# Design review: an antibody Fv against a bacterial C-terminal sorting domain

The target is a Secretion system C-terminal sorting domain-containing protein from Bacteria, and the sequence shown may be one domain of a longer protein. The binder is an antibody Fv, a VH paired with a VL.

Target: MSGIKVYPNPAQTQFTVTGITENSNITVTDMMGKVVYQTTSTTANQIQINATNWAKGLYIVQVKGNQSSTALKIIKK

Starting Fv: VH: EVQLVESGGGLVQPGGSLRLSCAASGFTLRKYFLHWVRQAPGKGLEWLGEILLRFGFTDYADSVKGRFTISADTSKNTAYLQMNSLRAEDTAVYYCARSDIEDEEEPFDYWGQGTLVTVSS VL: DIQMTQSPSSLSASVGDRVTITCRASQDIDDDLAWYQQKPGKAPKLLIYSADTLESGVPSRFSGSGSGTDFTLTISSLQPEDFATYYCQQVDSTHYTFGQGTKVEIK

Folding the sequences together gives this model.
């Protein structure tokens, strides 16, 4: 839970979500509520996300597992 | 008109707990970043943490992480700062402040008047 | 975290003086800098954001400049109501940090 992190932050073209300890759904949403990335499940303890085509700004990364939910802020430059 | 009003400050013993409130009016708290900032007597401003309730997001300064918790109640349009394990160095005026989410470089455009917390035996 | 260092820590000036306050970031923050004014017993008030953009209602005698690591707040002709403490703040990273403040006092 508290071990989930994103880097680099700020991100240019890509960033990594690390510390995933259970199968999780990862959603990234812009500040308008638009989903720009979504995965239905992952077994990896980290995942790399391509942000090349994302507008500059703030995004929220939500990592939802069966037992936990974590939200992180990432800045796209 | 946008307003933020802090309340709940007072005198508390070291090791104690206190809950501050930040009542918002003139805007929907859920849609903005709400920040807590403190200022020890005669000292500068220290950012403590933020909440963006719409997305279930909170973050904290390292100095208070694990002891302070930010939450909010949409029905009351109010944010809270739960302070635990208080120390003398937590004595300060506590402000809440807002920033917009529409641009990436958001200043704190509205501040409350502050509420004083004194941690002393 | 990004360290913000203001200079000077305090200064004494007379009404009508030109006052310059500097702020240095420990790393490049582009133009993601705000300036605040705080009078005793009051909350901080936003003066300038994006390094050089005046907040609505702020007198034009206030100006900001800089980018990267070095920033300046200038008051072109100090007025009696400008005696206060001024803070810079970086908003480039997720753990927003303030400078230690600059107190502007009556000479």

No laboratory binding data lie behind this review: every structure and every outcome was computed. Numbering runs sequentially along each chain as shown, not by an antibody scheme. Binder residues carry a VH or VL label; residues without one belong to the target.

## The site

The predicted site combines strand residues (T29, G57, L58, I60, Q62, A71, L72, K73, I75, K76) with loop residues (N9, P10, D30, M31, M32, G33, K56, K77). Greasy side chains such as M31, L58, I60 and I75 sit among several lysines, so the surface offers both nonpolar patches and positive charge.

In the starting model, CDR-H2 lay across the middle. VH F55 and VH F57 covered much of the nonpolar surface, VH L52 sat on M31, VH E50 formed a salt bridge with K73, and the side chain of VH R54 hydrogen-bonded to the backbone of M32. VH F33 and VH I101 added nonpolar contacts. On the light chain, VL D32 and VL D92 paired with K77, while VL T94 and VL Y96 met K73. This starting Fv was the first reference.

## The central patch: VH 55, VH 33 and VL 94

The first variant combined VH F55N, VH E104H and VL T94W. VH F55 had packed against T29, M31 and I60, and its backbone had hydrogen-bonded to Q62. VH E104 had only hovered near K56, G57, L58 and K76, and VL T94 had rested on K73 and I75. After these three replacements, the binder was predicted to show a large loss in affinity relative to the reference, which stayed in place. The model gave no trustworthy arrangement, so no new contacts can be described. Putting a small polar asparagine where an aromatic ring had covered nonpolar surface may have contributed, but the three effects cannot be separated.

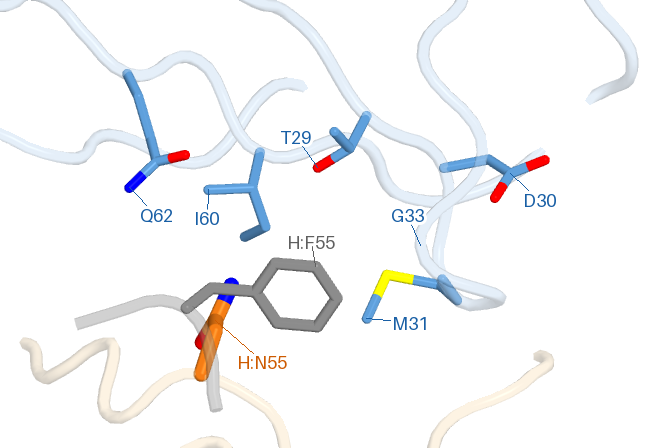
Close-up of VH F55N, with the old side chain in gray, the new one in orange and target residues T29, D30, M31, G33, I60 and Q62 in blue. In every panel, a dashed line is a polar contact in that particular model; the text follows the consensus of the predictions, so the two can differ.

The next variant carried VH F33I alone. In the reference, this CDR-H1 phenylalanine packed against L58 and K73. F33I appeared, by prediction, plainly detrimental to binding, and the reference was kept. Isoleucine made only glancing contact with the same two residues. VH F55 lost its backbone hydrogen bond to Q62 and VL T94 its contact with K73, although VH R54 gained a bond to the backbone of M31. The likely reason is that isoleucine is smaller and lacks the flat aromatic face that had covered L58 and K73.

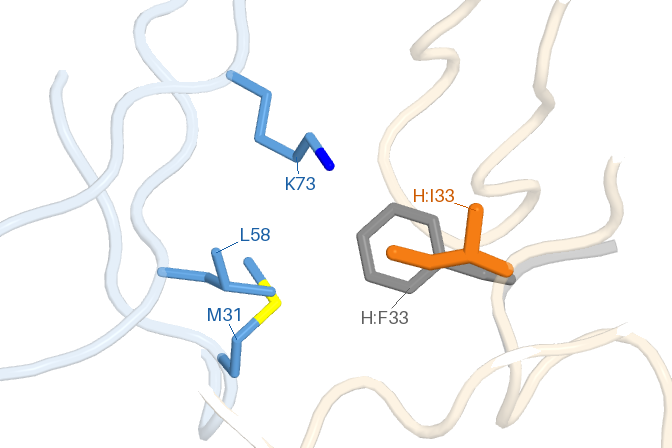
Close-up of VH F33I with target residues M31, L58 and K73.

VL T94I was then tried by itself, at the CDR-L3 position resting on K73 and I75. The binder bearing T94I was predicted to stick to the target as well as the reference, and it was not carried forward. Isoleucine kept the contact with K73 but not the one with I75, while VH R54 picked up the backbone of M31. Both side chains are modest in size, which may be why the exchange mattered little.

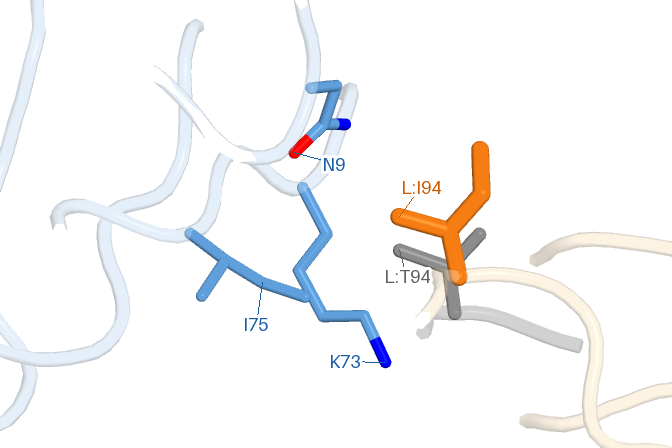
Close-up of VL T94I with target residues N9, K73 and I75.

VH F55T tested position 55 in isolation, replacing the ring that covered T29, M31 and I60. The predicted affinity of the F55T variant, set against the reference, came out far behind, so the reference stood. No dependable pose emerged from which to read contacts. Threonine is much smaller than phenylalanine and partly polar, so it probably could not cover the same nonpolar surface.

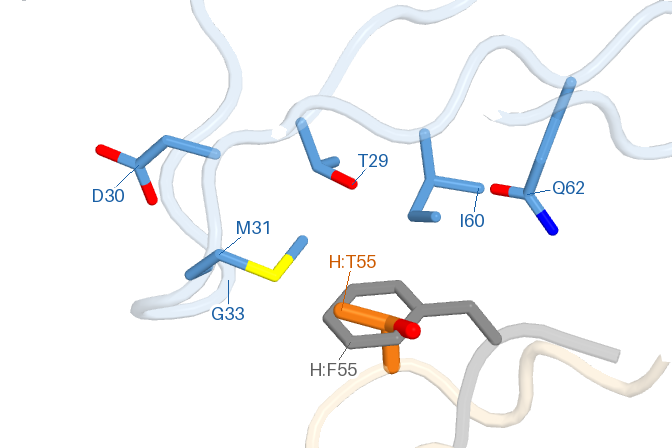
Close-up of VH F55T with target residues T29, D30, M31, G33, I60 and Q62.

## Around M31: VH 101 and VH 52

VH I101Y changed a CDR-H3 residue that packed against M31. Quick pass on I101Y: it was predicted to be binding-neutral, and the reference did not change. Tyrosine still packed against M31. VH R54 gained a hydrogen bond to that residue's backbone and VL D30 a salt bridge with K77, while VH L52 lost its contact with M31. These gains and losses may have offset one another.

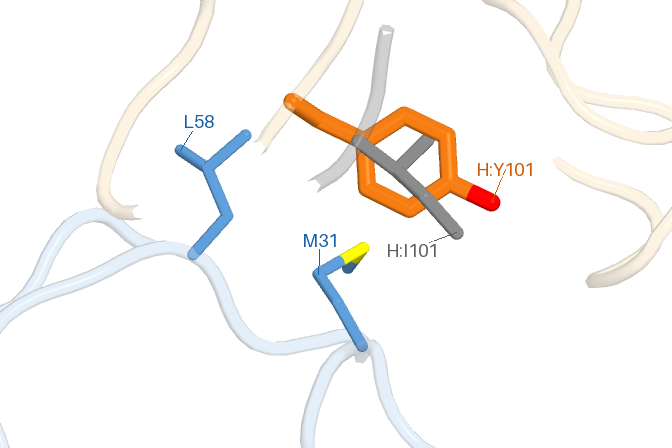
Close-up of VH I101Y with target residues M31 and L58.

VH L52R altered the CDR-H2 leucine that also packed against M31. L52R vs. the reference: much weaker, by prediction, and the reference was retained. The model did not settle on a reliable placement. A positive charge where a nonpolar side chain had met methionine is the probable problem.

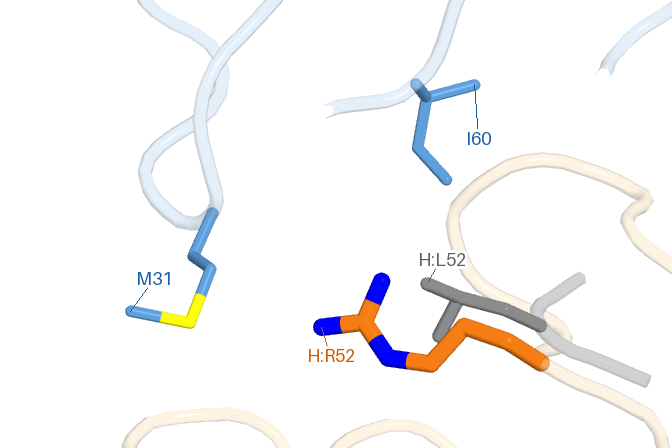
Close-up of VH L52R with target residues M31 and I60.

## Along CDR-H2 and toward the lysines: VH 52 to 57, VL 92 to 96

One variant joined VH R54F, VH F57L and VL D92S. VH R54 had hydrogen-bonded to the backbone of M32, VH F57 had packed against I60, A71, L72 and K73, and VL D92 had formed a salt bridge with K77. After these replacements, the binder was predicted to show a large loss in affinity relative to the reference, which was kept. VH F54 found no stable partner, VH L57 kept only L72 and K73, and VL S92 exchanged the salt bridge for a hydrogen bond to K77. VH L52 also lost M31, and VH F55 lost T29. The reduced contact fits the result, but the share owed to each edit is unknown.

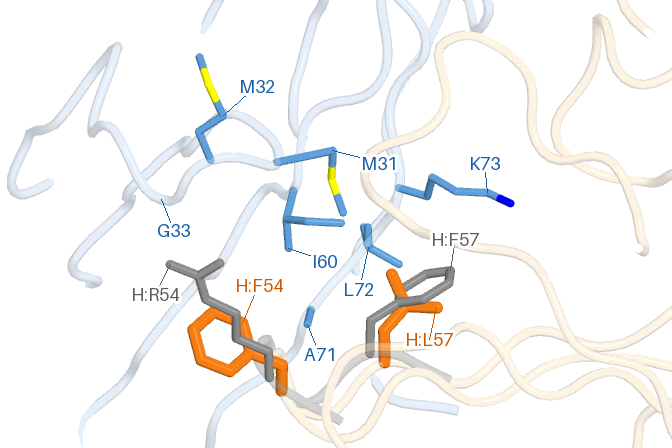
Close-up of VH F57L and VH R54F with target residues M31, M32, G33, I60, A71, L72 and K73.

Another variant brought together VH L52Q, VH F57P and VL Y96T. The old residues had covered M31, covered the I60, A71, L72 and K73 group, and hydrogen-bonded to K73, respectively. This combination appeared, by prediction, severely detrimental to binding, and the reference stayed. VH Q52 still packed against M31, but VH P57 merely grazed A71 and VL T96 had no lasting contact. VH F55 lost its backbone bond to Q62. VH E50 packed against K73 and VL D30 formed a salt bridge with K77, evidently without compensating. Proline's small, ringed side chain probably left much of the surface under position 57 uncovered, though the trial does not isolate it.

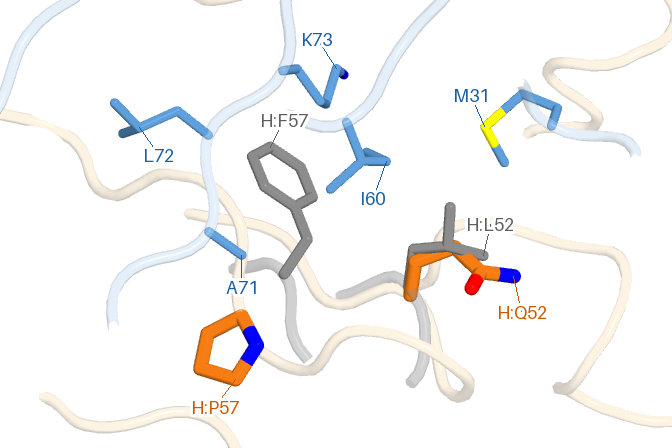
Close-up of VH F57P and VH L52Q with target residues M31, I60, A71, L72 and K73.

VH F55D was paired with VL T94I, the former replacing the ring over T29, M31 and I60, the latter the threonine on K73 and I75. The binder bearing both was predicted to stick to the target far worse than the reference, so it was set aside. The whole binder took up a different pose. There VH D55 lay against M31 and L58, and VL I94 reached I60, A71 and K73, with a backbone-to-backbone hydrogen bond to A71. Because VL T94I alone had been neutral, suspicion falls on VH F55D: a charged side chain is a poor substitute for a ring on nonpolar surface.

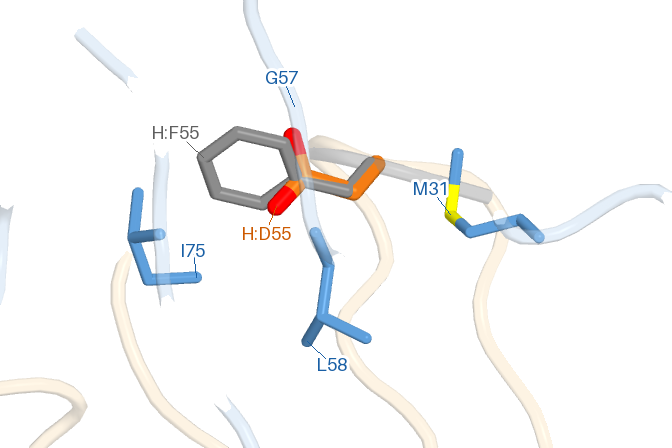
Close-up of VH F55D, with the old binder laid onto the new pose, and target residues M31, G57, L58 and I75.

VH R54F returned with VL T94Q, the first removing the arginine bonded to the backbone of M32, the second changing the threonine on K73 and I75. The predicted affinity of this variant, set against the reference, came out far behind, and the reference held. VH F54 made slight contact with M31 only. VL Q94 kept K73 and added a hydrogen bond to its backbone, while VH F55 lost its bond to Q62. Phenylalanine cannot replace arginine's side-chain hydrogen bond, which may explain part of the loss.

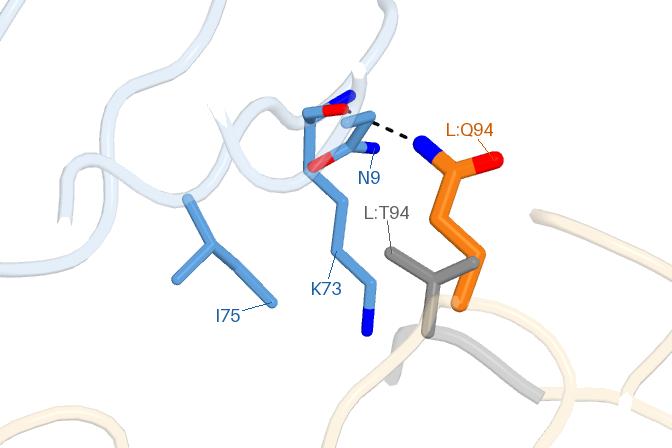
Close-up of VL T94Q with target residues N9, K73 and I75.

## The K56–G57 edge and the K77 corner: VH 104, VL 92 and VH 57

VH E104I was combined with VL D92Y. The glutamate had made only loose contact with K56, G57, L58 and K76, and the aspartate had held a salt bridge with K77. Quick pass on the pair: it was predicted to help binding plainly, and it became the new reference. VH I104 packed against K56 and G57, VL Y92 packed against P10 and K77, and VH R54 added a bond to the backbone of M31. The larger nonpolar and aromatic surfaces probably outweighed the lost charge pairing, but the two edits were not tested apart.

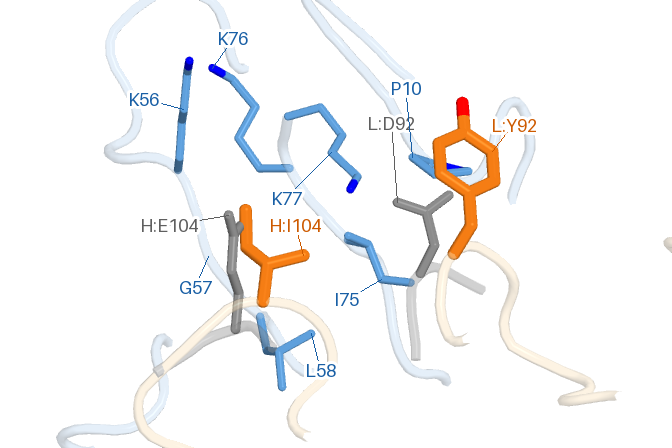
Close-up of VH E104I and VL D92Y with target residues P10, K56, G57, L58, I75, K76 and K77.

VH F57Y was made alone on that reference, at the CDR-H2 ring covering I60, A71, L72 and K73. F57Y vs. the reference: stronger, by prediction, and it was carried forward. Tyrosine kept all four contacts, and VH I104 additionally reached I75. The contacts at position 57 do not themselves explain the gain; tyrosine's hydroxyl may simply suit a surface that mixes nonpolar groups with a lysine.

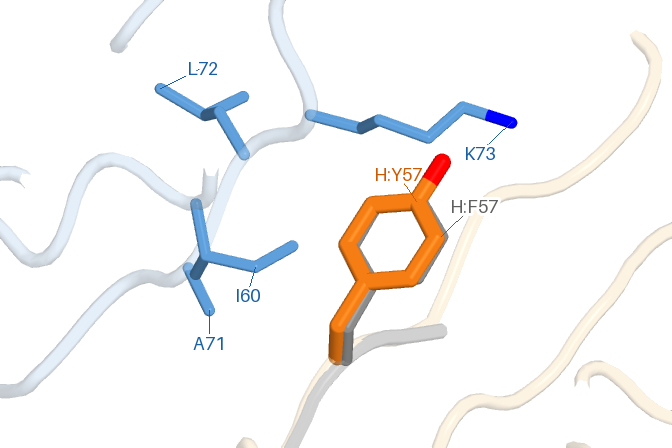
Close-up of VH F57Y with target residues I60, A71, L72 and K73.

## CDR-H2 beside the CDR-H3 tip: VH 55 to 57 and VH 101 to 106

VH G56M, VH Y57E and VL T94E were introduced together. VH G56 had skimmed A71, VH Y57 had covered its four residues, and VL T94 had touched K73 and I75. After these replacements, the binder was predicted to show a plain loss in affinity relative to the reference, which remained. VH M56 still only skimmed A71, and VH E57 met the same four residues as before. VL E94 moved to N9, with packing and a hydrogen bond, and VH F55 lost its bond to Q62. Losing the aromatic ring at 57 may have hurt, but the blame cannot be assigned.

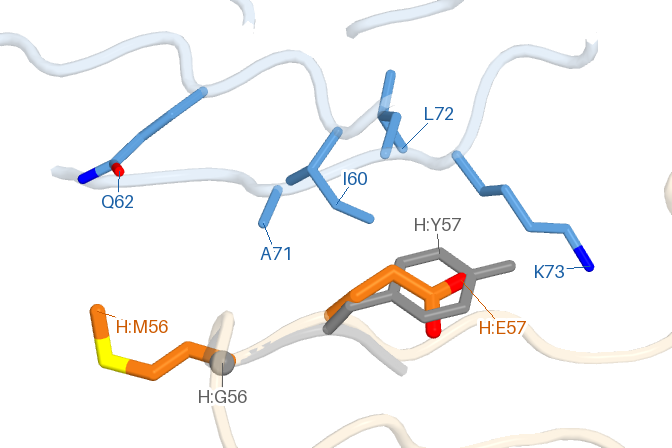
Close-up of VH Y57E and VH G56M with target residues I60, Q62, A71, L72 and K73.

A further variant carried VH I101P, VH E106Q and VL S93T. VH I101 had packed against M31, VH E106 had packed against L58 and formed a salt bridge with K73, and VL S93 had lightly met I75. The combination appeared, by prediction, plainly beneficial to binding, and it became the reference. VH P101 kept M31 and VH Q106 kept L58 without the salt bridge. VL T93 made light contact with N9 and I75, and VH F33 gained M31. The contacts do not clearly explain the improvement, though VH E50 still supplied K73 with a charged partner.

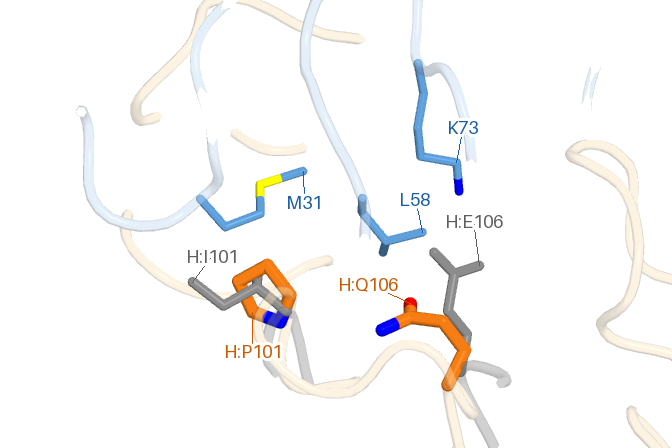
Close-up of VH I101P and VH E106Q with target residues M31, L58 and K73.

VH G56K and VH I104L came next. VH G56 had touched A71 only in passing, while VH I104 had packed against K56, G57 and I75. The binder bearing both was predicted to stick to the target as well as the reference, and the reference was unchanged. The new VH lysine was no closer to A71 in any lasting way, and VH L104 kept G57 alone. VL T93 gained a hydrogen bond to the backbone of N9. Leucine and isoleucine are alike in size and greasiness, which fits the even result.

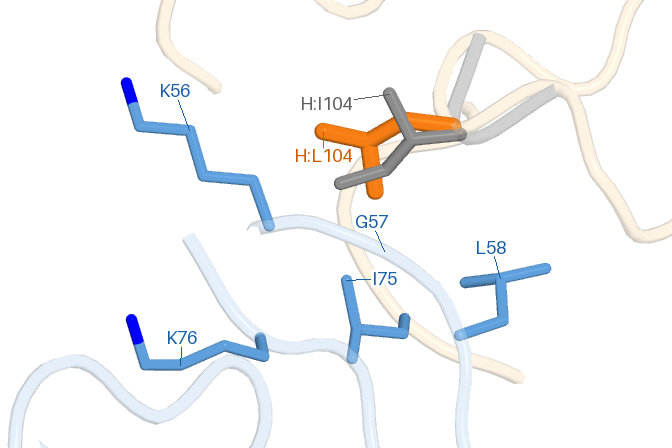
Close-up of VH I104L with target residues K56, G57, L58, I75 and K76.

VH F55I and VH Y57L replaced both CDR-H2 rings at once, the first over T29, M31 and I60, the second over I60, A71, L72 and K73. The predicted affinity of this variant, set against the reference, came out far behind, and the reference stood. VH I55 held only I60 and lost the backbone bond to Q62, while VH L57 held L72 and K73. VH F33 also lost L58, and VH I104 lost I75. Smaller, non-aromatic side chains probably covered too little of the patch, although the two losses cannot be divided.

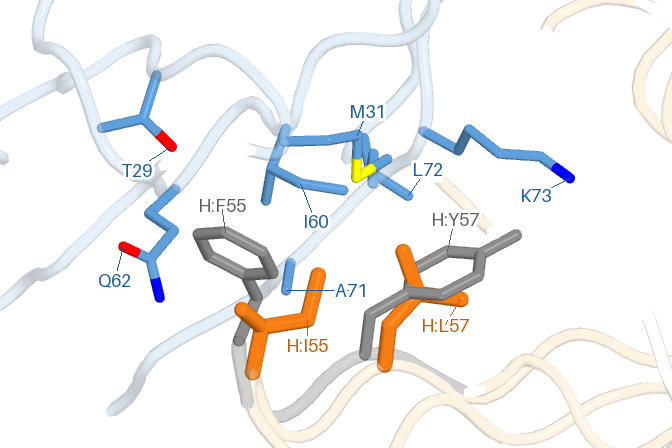
Close-up of VH F55I and VH Y57L with target residues T29, M31, I60, Q62, A71, L72 and K73.

## The resulting binder

The best design was therefore the reference holding VH F57Y, I101P, E104I and E106Q with VL D92Y and S93T. It was predicted to bind far better than the starting Fv, with a confidently modelled interface.

Final Fv: VH: EVQLVESGGGLVQPGGSLRLSCAASGFTLRKYFLHWVRQAPGKGLEWLGEILLRFGYTDYADSVKGRFTISADTSKNTAYLQMNSLRAEDTAVYYCARSDPEDIEQPFDYWGQGTLVTVSS VL: DIQMTQSPSSLSASVGDRVTITCRASQDIDDDLAWYQQKPGKAPKLLIYSADTLESGVPSRFSGSGSGTDFTLTISSLQPEDFATYYCQQVYTTHYTFGQGTKVEIK

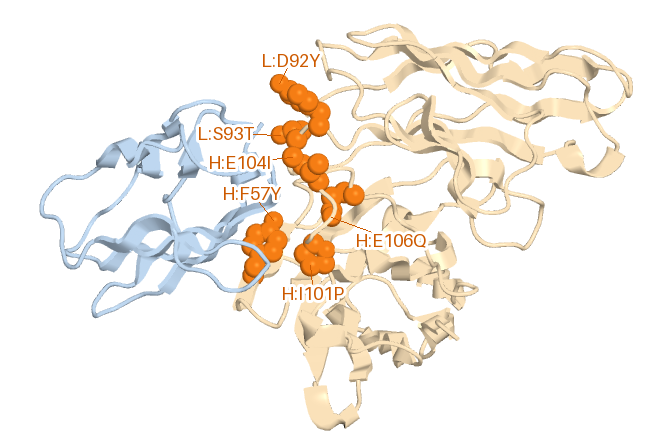
The whole final complex, with the target in pale blue, the binder in pale orange and the side chains that differ from the start as orange spheres.

## What this target wants from a binder

The predictions favor aromatic side chains over the central nonpolar patch. VH 55 should stay phenylalanine: threonine alone was costly, and asparagine, aspartate and isoleucine all appeared in much weaker combinations. VH 33 also wants its phenylalanine over L58 and K73. At VH 57, tyrosine was favored over phenylalanine, while leucine, proline and glutamate appeared only in weaker combinations.

Near M31, VH 52 should remain nonpolar, and arginine is best avoided there; glutamine kept the contact but was never tested alone. VH 101 looks tolerant, since isoleucine, tyrosine and proline all packed against M31. VH R54 is worth keeping for its hydrogen bonds to the M31–M32 backbone, as both variants with phenylalanine there fared badly, though always with other edits.

At the edges, a nonpolar residue at VH 104 and tyrosine at VL 92 were favored as a pair. VL 94 accepted isoleucine without penalty, but larger or more polar choices came only in losing combinations. Acids remain useful where they meet lysines, as VH E50 does with K73 and VL D32 with K77. Yet the gains that accompanied replacing VL D92 and VH E106 suggest that not every salt bridge here needs preserving.